User: A tyrosine lies between an isoleucine and a glutamate at a mostly helical site on the DUF4476 domain-containing protein from Rotaria. What makes a minibinder suit this surface?

The target, possibly one domain of the protein: MNSSMFDYLVRTVKKNNCPIYQMETIQVAIGAAGQVSGSQVAQLLKSVSTDDDKLELAKMAYGYAVDPASYATIVGETFSSSYTKAVLNAYIQRHW

The starting binder: SLSDLKYFRYLIYLKAKKNGKVKEIPEIITSEQVKEWLKYVSPEEFFEVLKEEDKYLDEKAKQ

A model of the two together, with the target as the first chain:
Amino acid sequence: MNSSMFDYLVRTVKKNNCPIYQMETIQVAIGAAGQVSGSQVAQLLKSVSTDDDKLELAKMAYGYAVDPASYATIVGETFSSSYTKAVLNAYIQRHW
Amino acid sequence: SLSDLKYFRYLIYLKAKKNGKVKEIPEIITSEQVKEWLKYVSPEEFFEVLKEEDKYLDEKAKQ
């Protein structure tokens, strides 16, 4: 994602803690940009409170990732549980 | 808030309408509708939406 667009997205997500708002704005922005890095996804997920929501975003964002080989490692560090990391890895293997 | 989400969706609608792909605003703008409209919104146009949303949030916080 373009760095200026990414900066505005991060600001927008931080200004509104509504999970529904955060989930939609992140997903729409990744889709509109057409590409995203694992580090950008990890930074966005820091604003998302639950592992379930982080996982949903991480799965969607993988299809736009410019760094698919390192993506699971980078993004997986934002999860609170090793279970959620394992689910992301399984998803990526299935959709590789 | 959900009102902030409604405004965000409306800004995307305005871009799709400007591009001649949508004529009438629906009574309810759903997430599925927004996904469809994004097919007709360039990354640059979407960046304008984010800047407008950021401005809206800042102005709302002053109230």

Advisor: That tyrosine is the target's Y21. Nearby, the target offers nonpolar M5, L9, V28 and A32, and positively charged R11 and K15. Every structure and effect here is computed, and none is confirmed by experiment. Each candidate is compared with the parent sequence, the best design so far.

User: What do the binder mutations F8L and E53Q do together?

Advisor: Predicted affinity increases, and both enter the parent sequence. In helix 1, the smaller leucine keeps the target's T25 but lets go of V28. In helix 3, neutral Q53 gives up glutamate's hydrogen bond to target Y21 and rests against T12. Neither mutation can be credited alone.

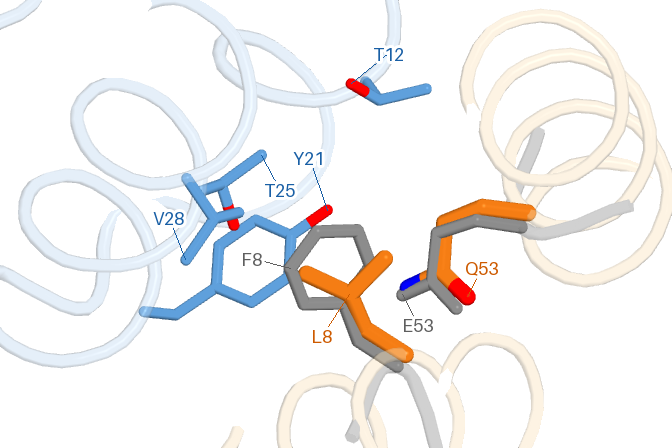
F8L and E53Q beside target T12, Y21, T25 and V28, with old side chains gray, new ones orange and target residues blue. Each close-up shows one of several predicted models, with close polar atoms joined by dashes; some don't hold up in repeat predictions, and the text doesn't count them.

User: What about L57K, in helix 3?

Advisor: Predicted binding is much weaker. Leucine lies against the target's T12 and K15, while lysine keeps only K15. Putting a positive charge beside another probably adds to the cost.

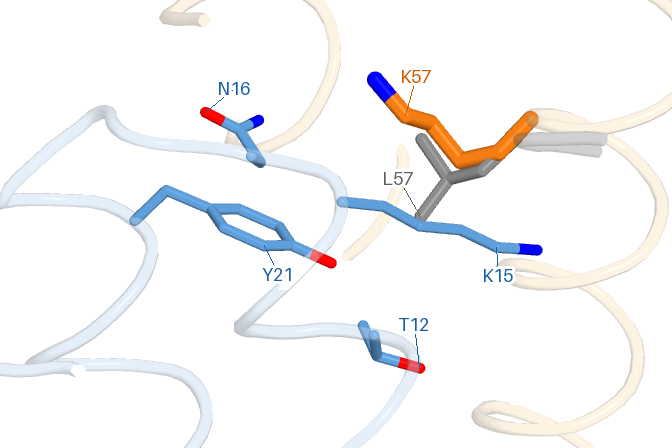
L57K with target T12, K15, N16 and Y21.

User: And L38I, in helix 2?

Advisor: The predicted effect is positive, so it is carried forward. Isoleucine retains the target's V28 and also reaches A32, while binder S31 and K35 gain hydrogen bonds to target E24 and Q27. Branching nearer the backbone may seat this helix better.

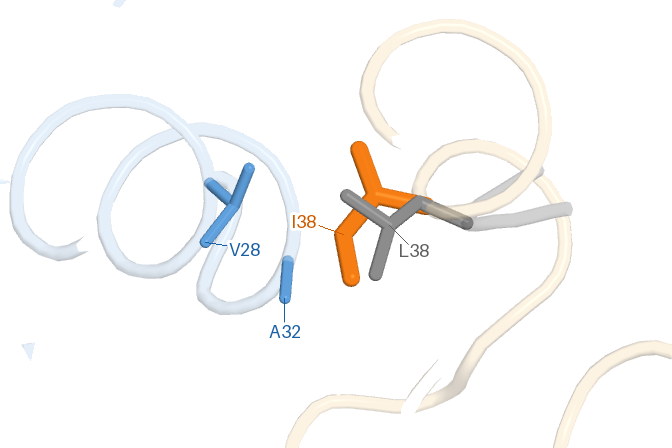
L38I with target V28 and A32.

User: How does Q33K fare in that helix?

Advisor: Predicted affinity is essentially unchanged. Neither side chain makes lasting contact with the target, and the parent sequence keeps glutamine.

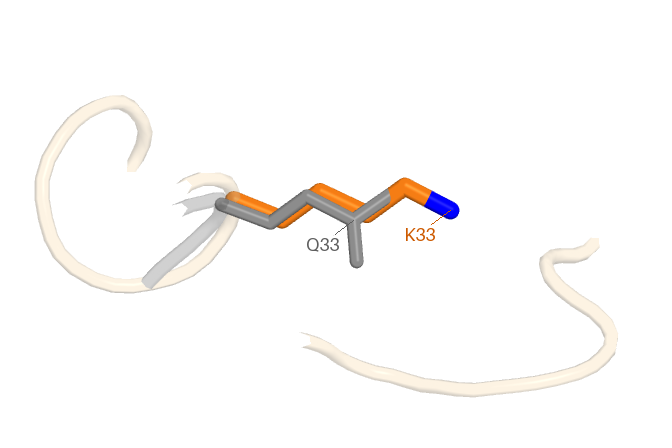
Q33K, with no target residue near enough to draw.

User: Suppose L5M is paired with L50K?

Advisor: This candidate is far less likely to bind, by the model. In helix 1, methionine trades the target's Y21 for I20. In helix 3, lysine leaves target M5 and L9 and hydrogen-bonds to Y21 and T25. The binder's S1 and D4 also lose their bonds to target N16. A charge in a greasy patch is a plausible culprit, but the mutations are not separated.

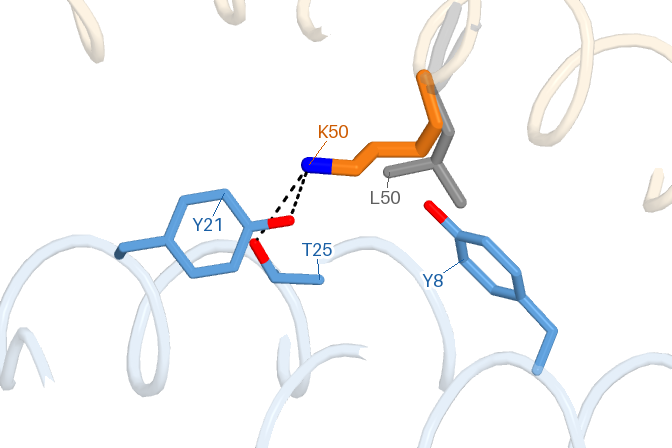
L50K with target Y8, Y21 and T25, the old binder overlaid on the new pose.

User: What happens with F47A, in helix 3?

Advisor: It is predicted to boost binding and joins the parent sequence. Phenylalanine touches the target's S4, M5 and Y8, and alanine only M5. Meanwhile, binder I38 shifts from target V28 to G31, and D54 settles against target R11. The ring may have been crowding the interface.

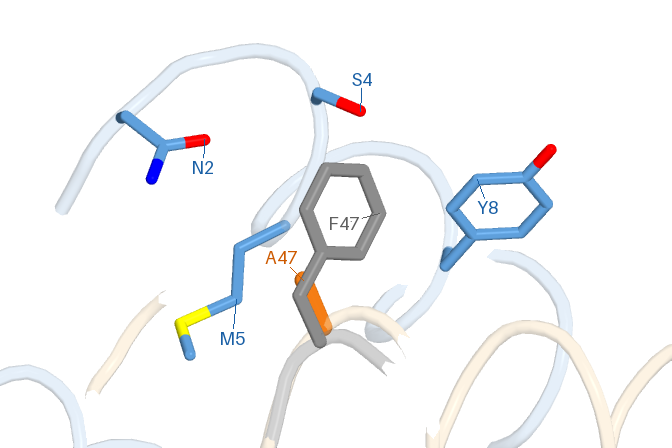
F47A with target N2, S4, M5 and Y8.

User: Further along that helix, what does D54Q do?

Advisor: Predicted affinity decreases sharply. Aspartate forms salt bridges with the target's R11 and K15 and leans on Y8. Glutamine still touches R11 and hydrogen-bonds to T12, which apparently cannot replace the charge pairing.

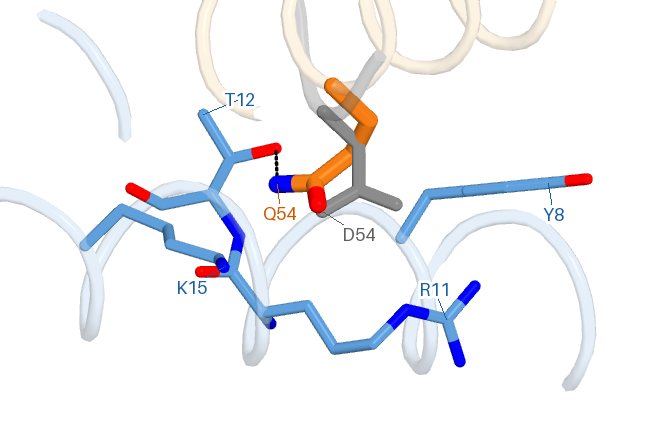
D54Q with target Y8, R11, T12 and K15.

User: How about L8Y with Q53H?

Advisor: The predicted effect is strongly negative. The new tyrosine reaches the target's V28 and hydrogen-bonds to the backbone of T25, while histidine adds a bond to Y21. Elsewhere, binder P43 loses target A33, and L50 loses target Y8. The rings may disturb neighboring packing, though this pair alone cannot show which matters.

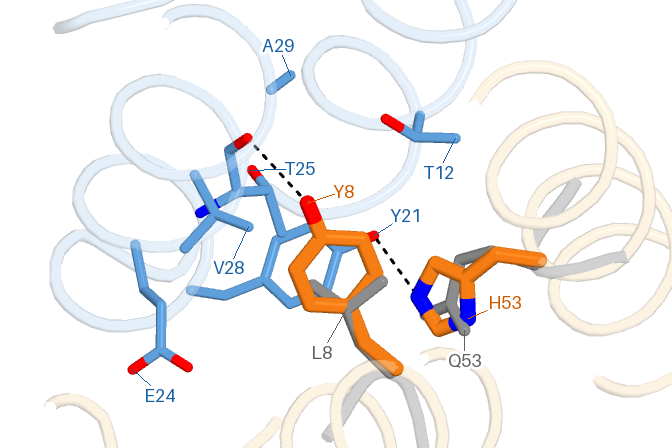
L8Y and Q53H with target T12, Y21, T25 and V28.

User: And P43A, early in helix 3?

Advisor: Predicted binding is about the same, so proline stays. It sits against the target's A33, whereas alanine only grazes M5, A32 and A33. That contact seems dispensable.

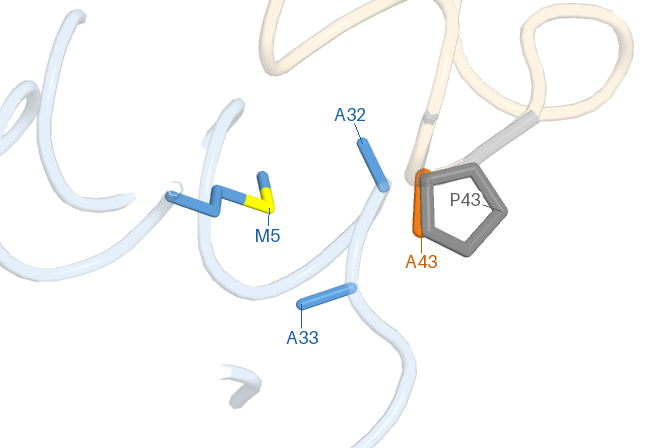
P43A with target M5, A32 and A33.

User: What does D54Y do?

Advisor: It is predicted to diminish binding. Tyrosine lies along the target's Y8, R11 and K15, the same neighbors as aspartate, but cannot form salt bridges. Covering these residues appears less useful than complementing their charge.

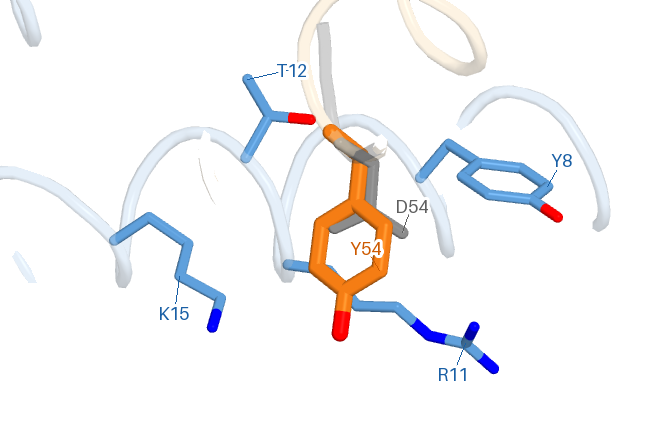
D54Y with target Y8, R11, T12 and K15.

User: Next door, what about Q53I?

Advisor: Predicted affinity decreases. Both side chains touch the target's T12, so that contact does not explain it. Small rearrangements may contribute, since binder L5 loses target Y21 and I38 moves from target G31 to V28.

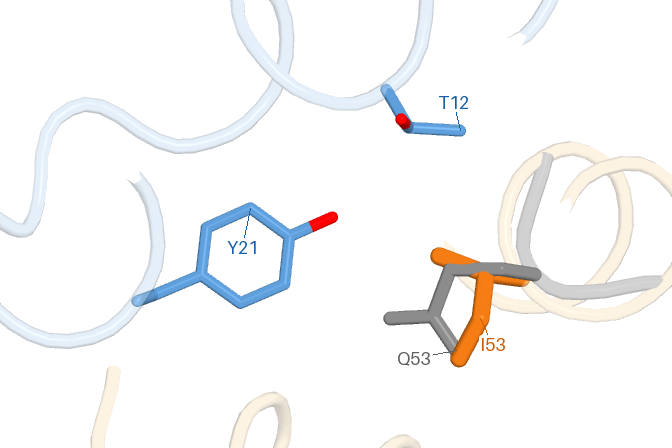
Q53I with target T12 and Y21.

User: How do D4H and L5W fare in helix 1?

Advisor: Predicted binding is far weaker. Histidine keeps the hydrogen bond to the target's N16 but loses Y21, and tryptophan merely brushes Y21 and E24, where leucine fits closely. Binder S1, S31 and K35 also lose their hydrogen bonds. Added bulk may be responsible, though neither mutation is isolated.

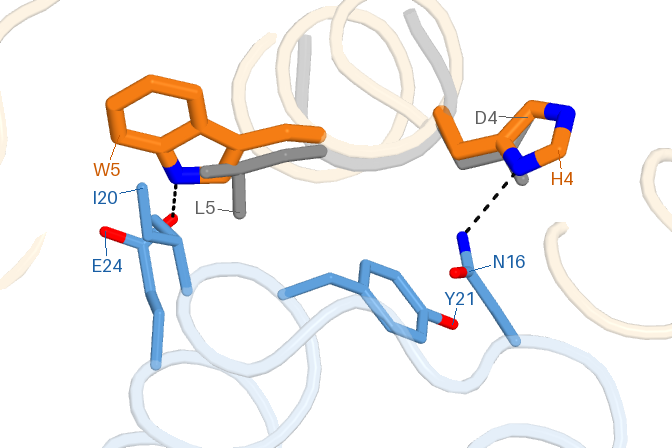
D4H and L5W with target N16, I20, Y21 and E24.

User: And K51V, in helix 3?

Advisor: The predicted effect is neutral, and lysine is retained. Either residue rests on the target's Y8, suggesting that this contact needs a hydrocarbon surface and no particular charge.

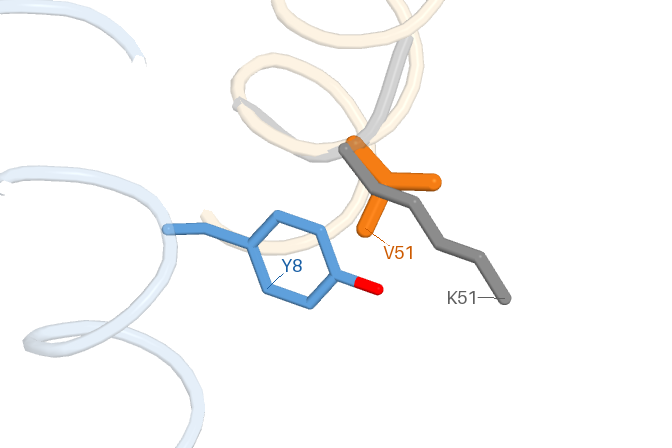
K51V with target Y8.

User: What comes of L57S?

Advisor: The candidate is less likely to bind, by the model. Serine loses the target's T12 and hardly reaches K15. As lysine also loses T12, leucine's nonpolar bulk probably matters here.

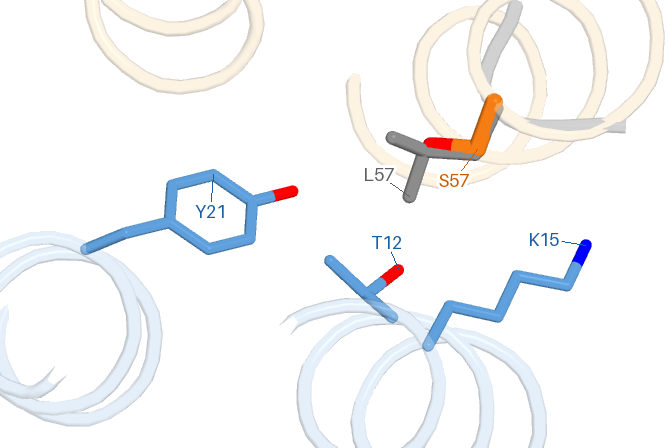
L57S with target T12, K15 and Y21.

User: What about D54H?

Advisor: Predicted affinity decreases greatly. Histidine stays against the target's Y8 and R11 but forms no salt bridge. Like glutamine and tyrosine, it lacks the negative charge that this spot seems to need.

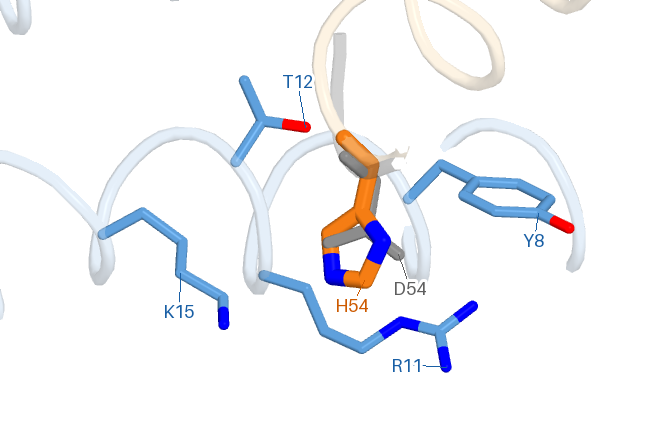
D54H with target Y8, R11, T12 and K15.

User: Suppose I38W comes with V41M, in the following loop?

Advisor: The pair is predicted to diminish binding greatly. Tryptophan spreads over the target's Q27, V28 and G31 but loses A32, and binder S31 and K35 lose their hydrogen bonds. Position 41 only skims target A32 either way. The large ring may displace helix 2, although methionine could contribute.

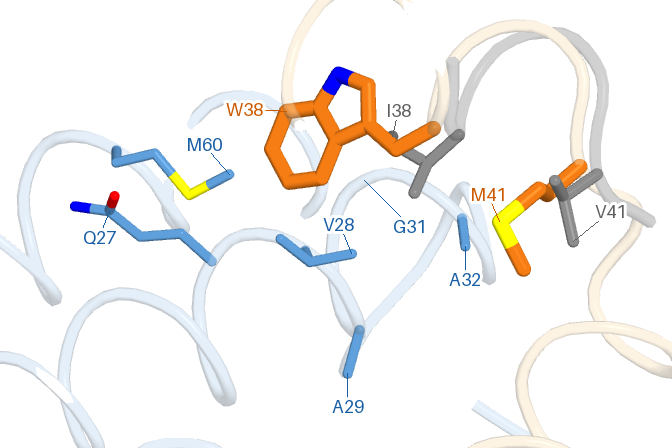
I38W and V41M with target Q27, V28, G31 and A32.

User: What does L8Y do by itself?

Advisor: Predicted binding holds about steady, so leucine remains. Tyrosine again adds the target's V28 and a bond to the T25 backbone, without clear benefit. This points to Q53H, alone or combined with tyrosine, as the cause of the earlier pair's decline.

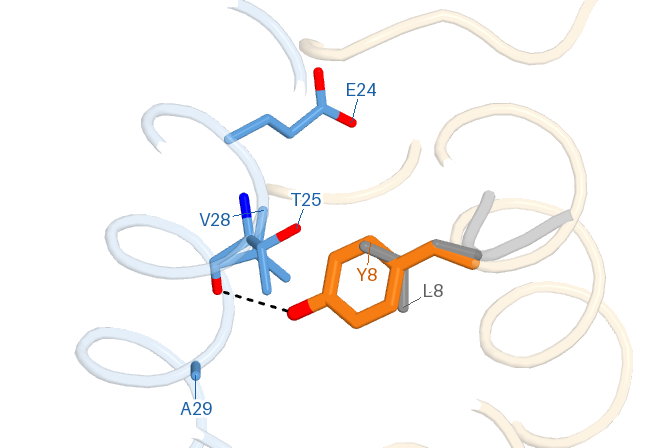
L8Y with target E24, T25, V28 and A29.

User: And V41I with F46M?

Advisor: Predicted affinity changes little, and neither is kept. Position 41 remains at the fringe of the target's A32. In helix 3, methionine preserves phenylalanine's contacts with target M5, V28 and A32, missing A29, so an aromatic ring seems optional.

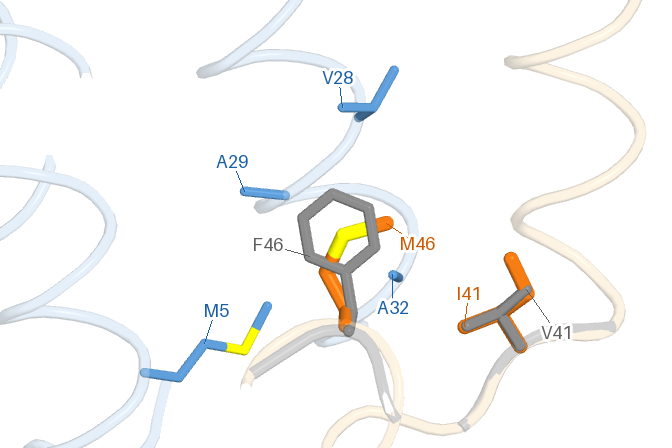
V41I and F46M with target M5, V28, A29 and A32.

User: Which design is best overall?

Advisor: The one carrying F8L, E53Q, L38I and F47A. Its predicted binding is much stronger than at the start, and its interface is modelled with confidence.

Its sequence is: SLSDLKYLRYLIYLKAKKNGKVKEIPEIITSEQVKEWIKYVSPEEFAEVLKEQDKYLDEKAKQ

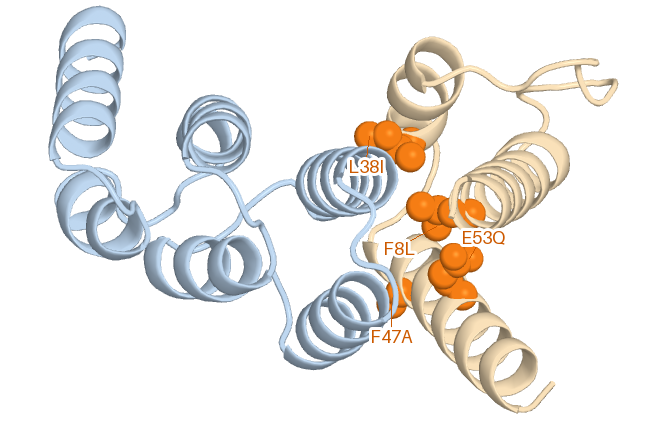
The final complex, with the target pale blue, the binder pale orange and side chains that differ from the start as orange spheres.

User: So what does this target want from a binder?

Advisor: The predictions most clearly favor aspartate at binder position 54, pairing with the target's R11 and K15, and leucine at 57, covering target T12 and K15. They prefer isoleucine at 38, against target G31 and A32, and a small alanine at 47, beside target M5. Glutamine at 53, next to target T12, does better than isoleucine and probably histidine.

Evidence from paired mutations suggests keeping binder D4 and L5 around target Y21, L50 against target Y8 and L9, and a sizable nonpolar residue at 46 over target M5, V28 and A32. Binder positions 8, 33, 43 and 51 tolerate the single substitutions tried.

The predictions disfavor removing the charge at 54 or putting lysine or serine at 57. Less certainly, they argue against lysine at 50 and tryptophan at 5 or 38, where moderate nonpolar side chains appear to fit best.